Scientist: The target is a thiol-disulfide oxidoreductase from Streptomycetaceae: MSEPVIVFDGTCGFCRTTVMHLARSRRLRLSGRLRAYQAVDLAIYGLTEQDARERMWLMHDGHLQGGAQAFAAWFATGSPVARRIGRALTLPGVRQVAEATYRLIARNRHRIPGPWEHTCAI

The starting antibody Fv has a heavy chain (HC) and a light chain (LC), each numbered sequentially: VH: EVKLQESGPSLVKPSQTLSLTCSVTGDSVTGFRWSWIRQFPGNRLEYMGFVRDEDDTGYNPSLKSRISITRDTSKNQYYLDLNSVTTEDTAVYYCANPIRDYWGQGTTVTVSS VL: DIELTQSPATLSVTPGNSVSISCRASQSLQYSNGKNDLFWYQQKSHESPRLLIKYATTLESGIPSRFSGSGSGTDFTLSINSVETEDLAVYFCQQAYIRLFTFGGGTKLEIK

In silico complex, binder last:
């Protein structure tokens, strides 16, 4: 079936660095295409630029998931370790904490210090 | 093929609550933005609001104190509740995801005593 | 809140001639990558709206090529080249720049 598509904010250094590190992880072995939201027709996914700027999205087999649940779904594509992490993120209680944590980080991502200016723009 | 179908009463008395259901087939309501849009006599369209997940809603400020949009993922349905209606709420009500070009047939709701 | 002003409100045309419909936004709809979050819809009598144009200029699949969109920022135009009788409808612009969408007031196209 179709390959998962991960839609992220390509102009956000923190966001770009995070998805690139996860995608290159030899332990996680995640699958899927990484697409900066700036380079895709978001209407195909029913997303606005604001939606894509506010959180990461994953599209797979007609299902759209955002935020922490997008990470859970992405991890489900990977190694046994990754799949365990993904399943854990969907558990009641954990899901709510993960989503709350995700929102906090996403709102403050521009304040997170790091070497973001050294990451190549896509 | 994705289909949206509105259901609910066609006549509502002033001061009552208008409750409509949108049934979605061919796609999941999970993750996607699902909207209510109404069309007044004279063709003017008004975007009423949307629901995505339970924590992610947005409402037209002119309706904010009266409107609630909710969903039930197990039934693949989402709902409109509009409180304290007046004759000015008489309109055709659409459930929709307009940027994906999904529209229901529309249901006419008349507010009259 | 983003206000969209459409003009004219009504337009009469003879089949075969071309028309243009204007939509003006109260603020820029142009996003970070140059895209404009402006959409055009057609609504025929007794039907639901139908999407014509995405992102101000992109023709939706299945829409005749006589329809086109142009403009950027705050000023947008829907053009119909060589109007046909089946184009009798009301046309709406809609912004998706912010989470709360808004529609223009509509333009009724009449065929003489």
């Amino acid at each position: 079936m179709s390959e998962p598509v991960i839609v992220f904010d390509g102009t956000c250094g923190f966001c770009r660095t995070t998805v690139m590190h996860l995608a290159r992880s030899r332990r996680l072995r995640l699958s899927g295409r990484l697409r900066a939201y700036q380079a895709v027709d978001l209407a195909i996914y029913g997303l606005t630029e604001q939606d894509a700027r506010e959180r990461m999205w994953l599209m797979h087999d007609g299902h759209l998931q955002g935020g922490a649940q997008a990470f859970a779904a992405w991890f489900a594509t990977g190694s046994p370790v990754a799949r365990r992490i993904g399943r854990a993120l969907t558990l009641p209680g954990v899901r709510q904490v993960a989503e709350a944590t995700y929102r906090l980080i996403a709102r403050n991502r521009h304040r997170i210090p790091g070497p973001w200016e050294h990451t190549c723009a896509i | 093929e994705v289909k949206l179908q509105e259901s609910g009463p066609s006549l509502v008395k002033p001061s009552q609550t208008l409750s409509l259901t949108c049934s979605v087939t061919g796609d999941s309501v999970t993750g996607f933005r699902w909207s209510w849009i109404r069309q007044f006599p004279g063709n003017r369209l008004e975007y009423m609001g949307f629901v995505r997940d339970e924590d992610d809603t947005g409402y037209n400020p002119s309706l904010k104190s009266r409107i609630s949009i909710t969903r039930d993922t197990s039934k693949n349905q989402y709902y409109l509740d509009l409180n304290s209606v007046t004759t000015e709420d008489t309109a055709v009500y659409y459930c929709a995801n307009p940027i994906r070009d999904y529209w229901g047939q529309g249901t006419t709701v008349t507010v009259s005593s | 809140d983003i206000e969209l002003t459409q003009s004219p409100a009504t337009l009469s045309v003879t089949p075969g001639n071309s028309v243009s419909i204007s939509c003006r936004a109260s603020q820029s709809l142009q996003y970070s990558n140059g895209k404009n979050d402006l959409f055009w819809y057609q609504q025929k009598s007794h039907e639901s709206p139908r999407l014509l144009i995405k992102y101000a200029t992109t023709l939706e699949s299945g829409i005749p090529s006589r329809f086109s969109g142009s403009g950027s920022g705050t000023d947008f135009t829907l053009s119909i080249n060589s109007v046909e009788t089946e184009d009798l409808a009301v046309y709406f612009c809609q912004q998706a720049y912010i989470r709360l969408f808004t529609f223009g007031g509509g333009t009724k196209l009449e065929i003489k």

Where does it sit?

Colleague: On helices, loops and strands between target Y37 and L64, where hydrophobic side chains lie beside charged ones such as D41, E49 and D51. All structures and outcomes here are computed, with a model's score for the interface standing in for binding measurements.

Scientist: LC Y55 in CDR-L2 rests on target A43 and hydrogen-bonds to the backbone of L42 and A43. What does Y55I do?

Colleague: It is predicted to be damaging, and the model cannot place the variant reliably. Isoleucine lacks both ring and hydroxyl, so it probably cannot supply that mix of packing and hydrogen bonding.

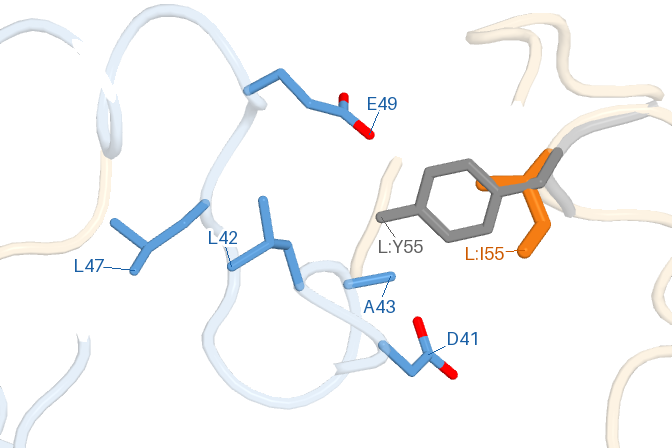
LC Y55I laid onto the earlier pose near target D41, L42 and A43, with the old side chain gray, the new orange and target residues blue. Throughout, dashed lines are the polar contacts of just the one model drawn; the text goes by what most predictions agree on, which may be fewer bonds.

Scientist: What about HC T30Y, D56Q and I99D? T30 grazes target L64, D56 has no stable partner, and I99 lies against target G46 and L47.

Colleague: Together they are predicted to be tolerated, without a gain, so the start stays. The pose shifts: HC Y30 meets target H63, HC D99 only brushes G46, and the salt bridges from HC R33 and LC K54 disappear. Gains and losses may cancel.

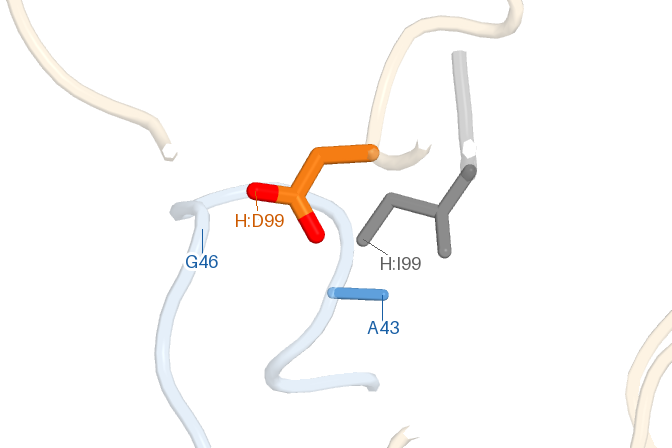
HC I99D near target A43 and G46, with the old binder laid onto the new pose.

Scientist: LC Y31 in CDR-L1 packs against target E49 and hydrogen-bonds to R53. And Y31F?

Colleague: The score is about level, so it is not kept. The phenylalanine lies against target E49, Q50 and R53, suggesting that the hydroxyl is dispensable while the ring remains.

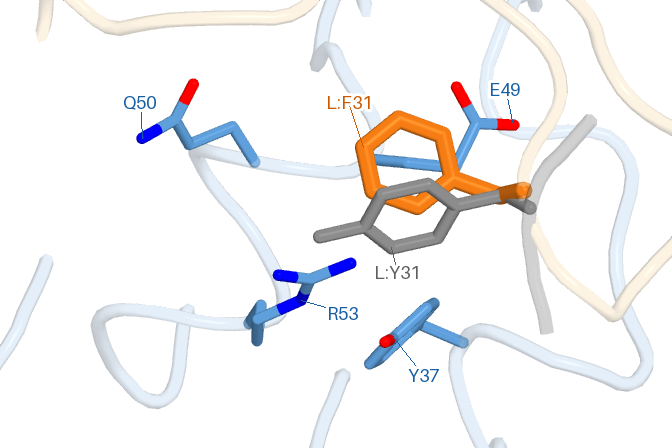
LC Y31F beside target E49, Q50 and R53.

Scientist: Take HC T30N, F32W and R100F. T30 skims target L64, F32 sits against Y45, M59 and L64, and R100 touches G46.

Colleague: That variant is far inferior by the score and has no dependable pose. Tryptophan may crowd the hydrophobic patch, but the other changes could equally be responsible.

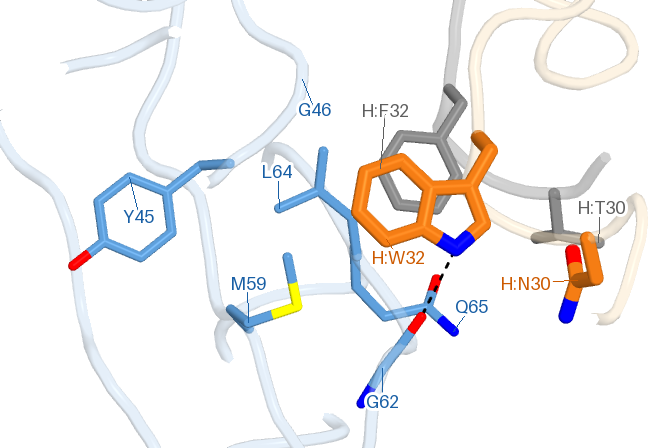
HC F32W and T30N near target Y45, M59 and L64.

Scientist: How about HC D55W with LC Y31S and S32N? D55 makes no lasting contact, Y31 engages target E49 and R53, and S32 brushes target Y37 and Q38.

Colleague: The set is predicted to be damaging, with uncertain placement. Serine gives up the ring that phenylalanine preserved, a plausible cause, though not an isolated one.

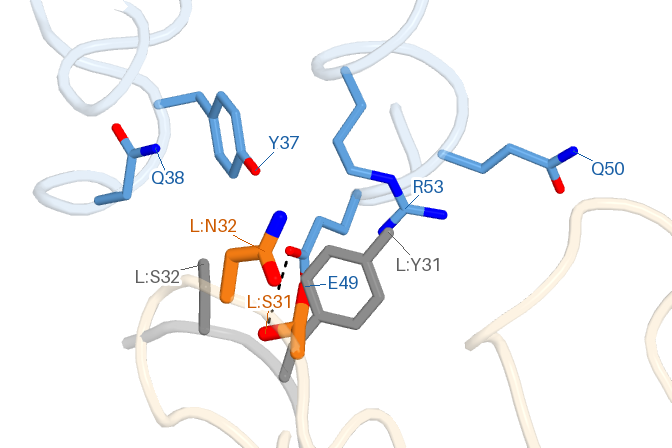
LC Y31S and S32N near target Y37, Q38, E49 and R53.

Scientist: Suppose HC F32I and R100N come with LC N33Q. The old residues touch the target's Y45 patch, G46 and Q38, respectively.

Colleague: They are predicted to be severely damaging, and no trustworthy pose emerges. Both large drops so far alter HC F32 and R100 together, so I cannot separate their roles.

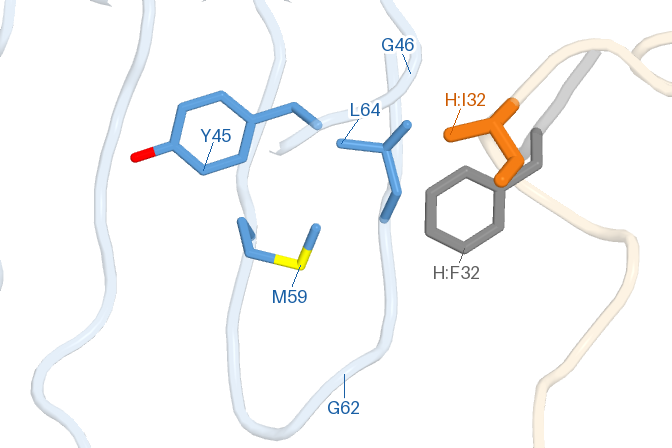
HC F32I laid onto the earlier pose near target Y45, M59 and L64.

Scientist: And HC F32Y and D55E with LC D37S? F32 covers that same patch, D55 is unengaged, and D37 lies near the like charge of target E49.

Colleague: This is inferior by the score, again without a reliable pose. Removing a repulsion should help in principle, but any benefit seems outweighed, and the contacts do not say by what.

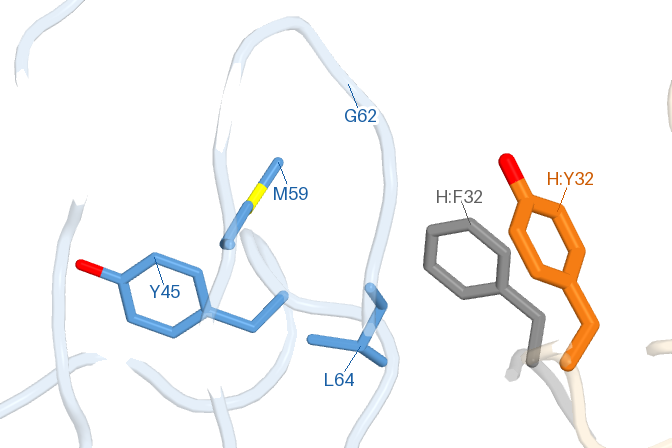
HC F32Y near target Y45, M59 and L64.

Scientist: What does LC D37Y do alone, replacing that acid beside target E49?

Colleague: It is predicted to be damaging, and the model is unsure where the antibody sits. Evidently removing the charge is not enough; perhaps the ring fits poorly in this design.

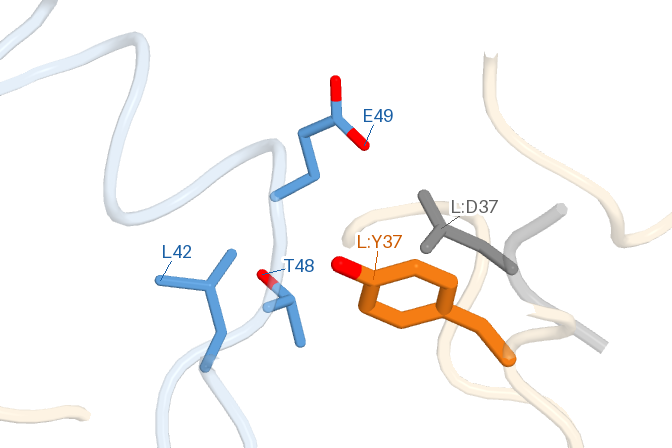
LC D37Y near target L42, T48 and E49.

Scientist: Consider HC G31H and R52P with LC D37S. G31 grazes target W57 and L64, R52 salt-bridges to D51 and leans on W57, and D37 faces E49.

Colleague: The combination is predicted to be tolerated, but does not displace the start. HC H31 hydrogen-bonds to the backbone of target G62 and H63, while HC P52 and LC S37 make no lasting contacts. The new bonds may offset the lost salt bridge.

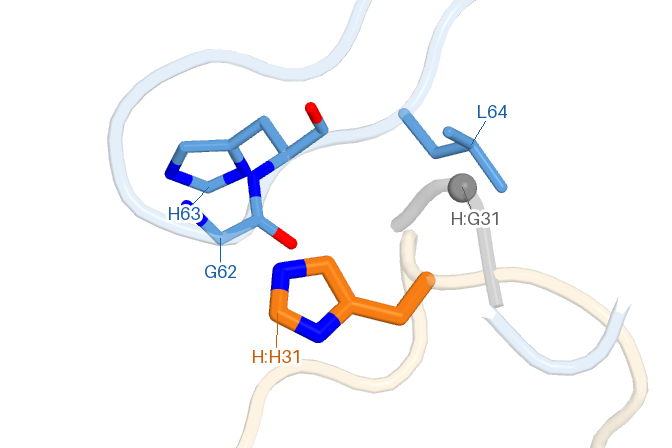
HC G31H near target G62, H63 and L64, with the old binder laid onto the new pose.

Scientist: HC V29 in CDR-H1 has no stable contact with the target. What happens with V29I?

Colleague: It is predicted to be advantageous and becomes the best design so far. The isoleucine has no stable target contact either. Elsewhere, LC K35 gains a salt bridge to target E49, while HC R52 loses its own to D51. The extra methyl group may reposition the loop from within, but that is inference.

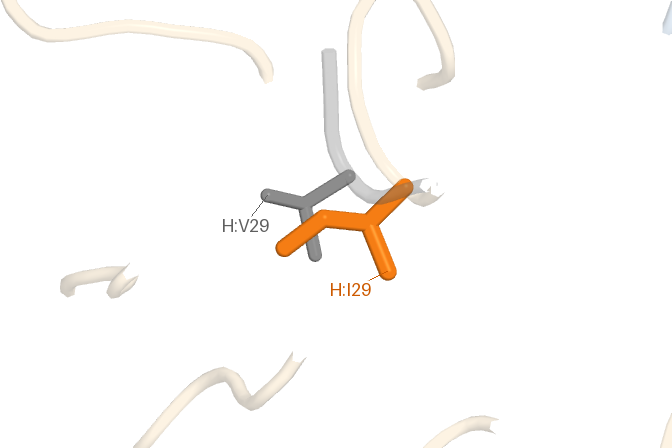
HC V29I, with no target residue close enough to draw.

Scientist: On that background, what of HC D56E with LC D37Y and F101L? D56 has no partner, D37 presses against target E49, and F101 rests on T48.

Colleague: The variant is superior by the score, and all three carry forward. HC E56 forms a salt bridge with target R55, probably through its longer reach. LC Y37 packs against target L42 and E49, while LC L101 only skims T48. In CDR-L3, LC A96 and Y97 gain backbone hydrogen bonds to the backbone of target E49 and Q50, respectively. Since D37Y was damaging alone in the starting design, its value seems to depend on the surrounding changes.

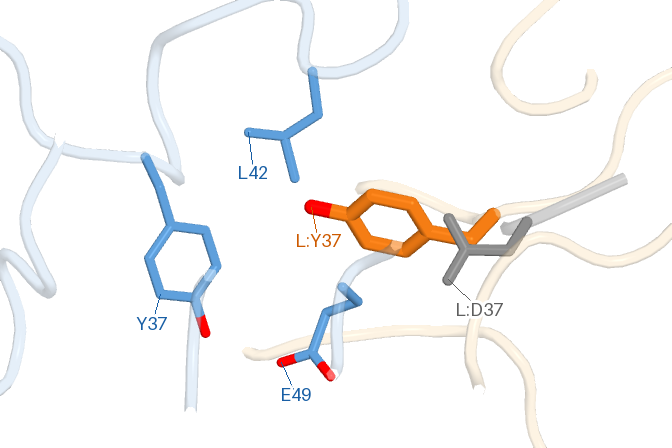
LC D37Y near target Y37, L42 and E49.

Scientist: Now HC R52L with LC Y31R and K35R? R52 lies on target W57 near R55, Y31 packs against target Y37, E49 and R53, and K35 hydrogen-bonds to V40's backbone.

Colleague: Against the best design so far, they are predicted to be heavily damaging, leaving no credible pose. Arginine at LC 31 removes the ring and could repel target R53, though the other changes may contribute.

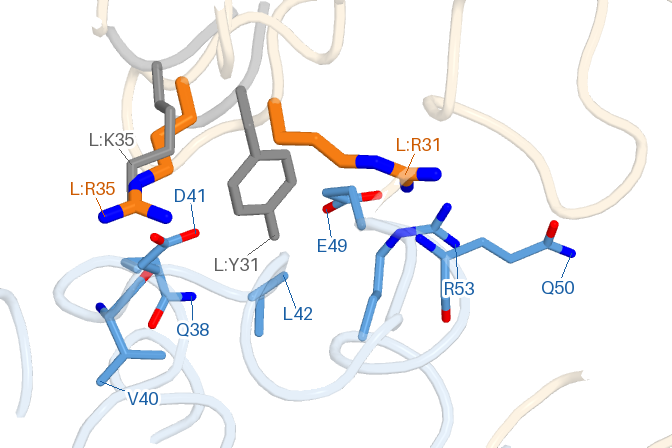
LC Y31R and K35R laid onto the earlier pose near target V40, E49 and R53.

Scientist: What about HC F32N, E54P and D55G? F32 now touches target M59, G62 and L64, while the two CDR-H2 acids have no steady partners.

Colleague: This set is predicted to be advantageous and becomes the best design so far. HC N32 hydrogen-bonds to the backbone of target I44 and G46, and HC T30 and G31 to that of G62, although HC R100 loses its contacts with target I44 through G46. A small amide may suit this backbone better than the bulkier residues tried. Proline and glycine stay clear of the target but could reshape CDR-H2, so the credit is shared.

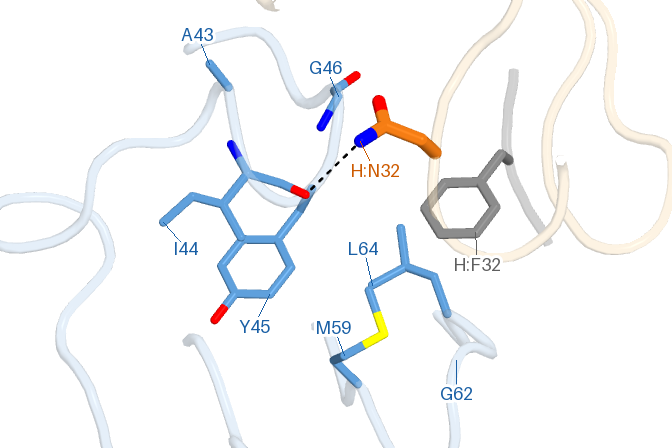
HC F32N near target I44, G46, M59 and L64.

Scientist: And HC R52L with LC Y97T and R99D? R52 again pairs with target D51 and touches W57. Y97 packs on target E49 and bonds to the E49 and Q50 backbone, and R99 salt-bridges to D51 and E54.

Colleague: By the score it is far inferior. HC L52 still touches target W57 but loses the salt bridge, and LC T97 retains only the bond to Q50. LC D99 now faces target D51 and E54 with a like charge. Turning attraction into repulsion is the likeliest cause, although it is not tested alone.

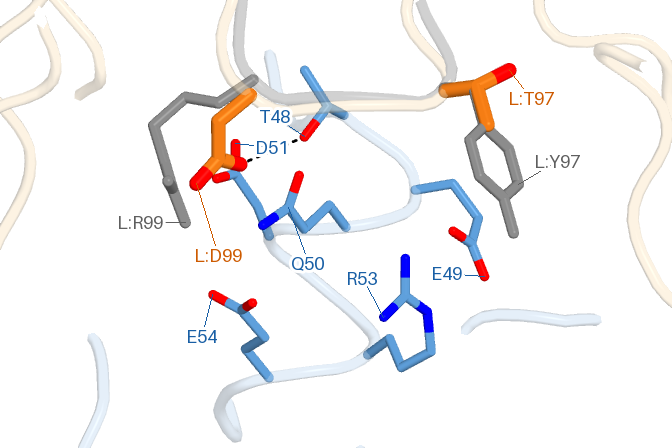
LC R99D and Y97T near target E49, Q50, D51 and E54.

Scientist: Which design is best overall?

Colleague: The one with HC V29I, F32N, E54P, D55G and D56E plus LC D37Y and F101L. It is far superior to the start by the score, with a confidently predicted interface: VH: EVKLQESGPSLVKPSQTLSLTCSVTGDSITGNRWSWIRQFPGNRLEYMGFVRDPGETGYNPSLKSRISITRDTSKNQYYLDLNSVTTEDTAVYYCANPIRDYWGQGTTVTVSS VL: DIELTQSPATLSVTPGNSVSISCRASQSLQYSNGKNYLFWYQQKSHESPRLLIKYATTLESGIPSRFSGSGSGTDFTLSINSVETEDLAVYFCQQAYIRLLTFGGGTKLEIK

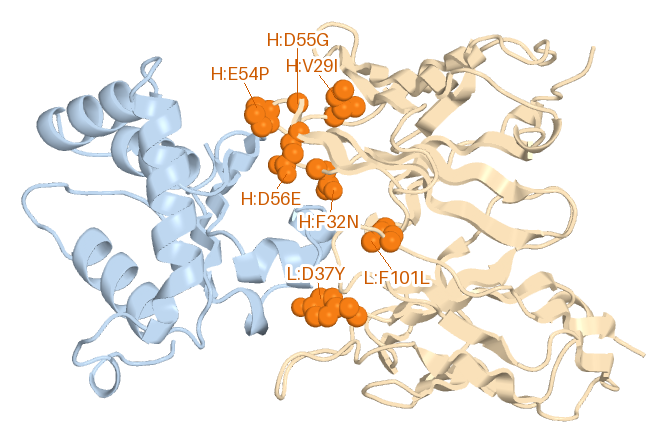
The final complex, with the target pale blue, the binder pale orange and side chains that differ from the start as orange spheres.

Scientist: So what does this target want?

Colleague: The predictions favor matched charges: arginine at LC 99 for target D51 and E54, lysine at LC 54 for D41, and glutamate at HC 56 for R55. HC R52 also pairs with target D51, though one variant tolerates its loss.

They favor an aromatic ring at LC 31 against target E49 and R53, tyrosine at LC 55 by D41 and L42, and, in the right context, tyrosine at LC 37. The target's exposed backbone offers hydrogen bonds to HC 30 and 31, asparagine at HC 32, LC K35 and the CDR-L3 backbone. Isoleucine at HC 29 appears to help indirectly.

They disfavor isoleucine at LC 55 and, less certainly because those changes come in groups, an acid at LC 99, losing the ring at LC 31, or replacing HC F32 and R100 together.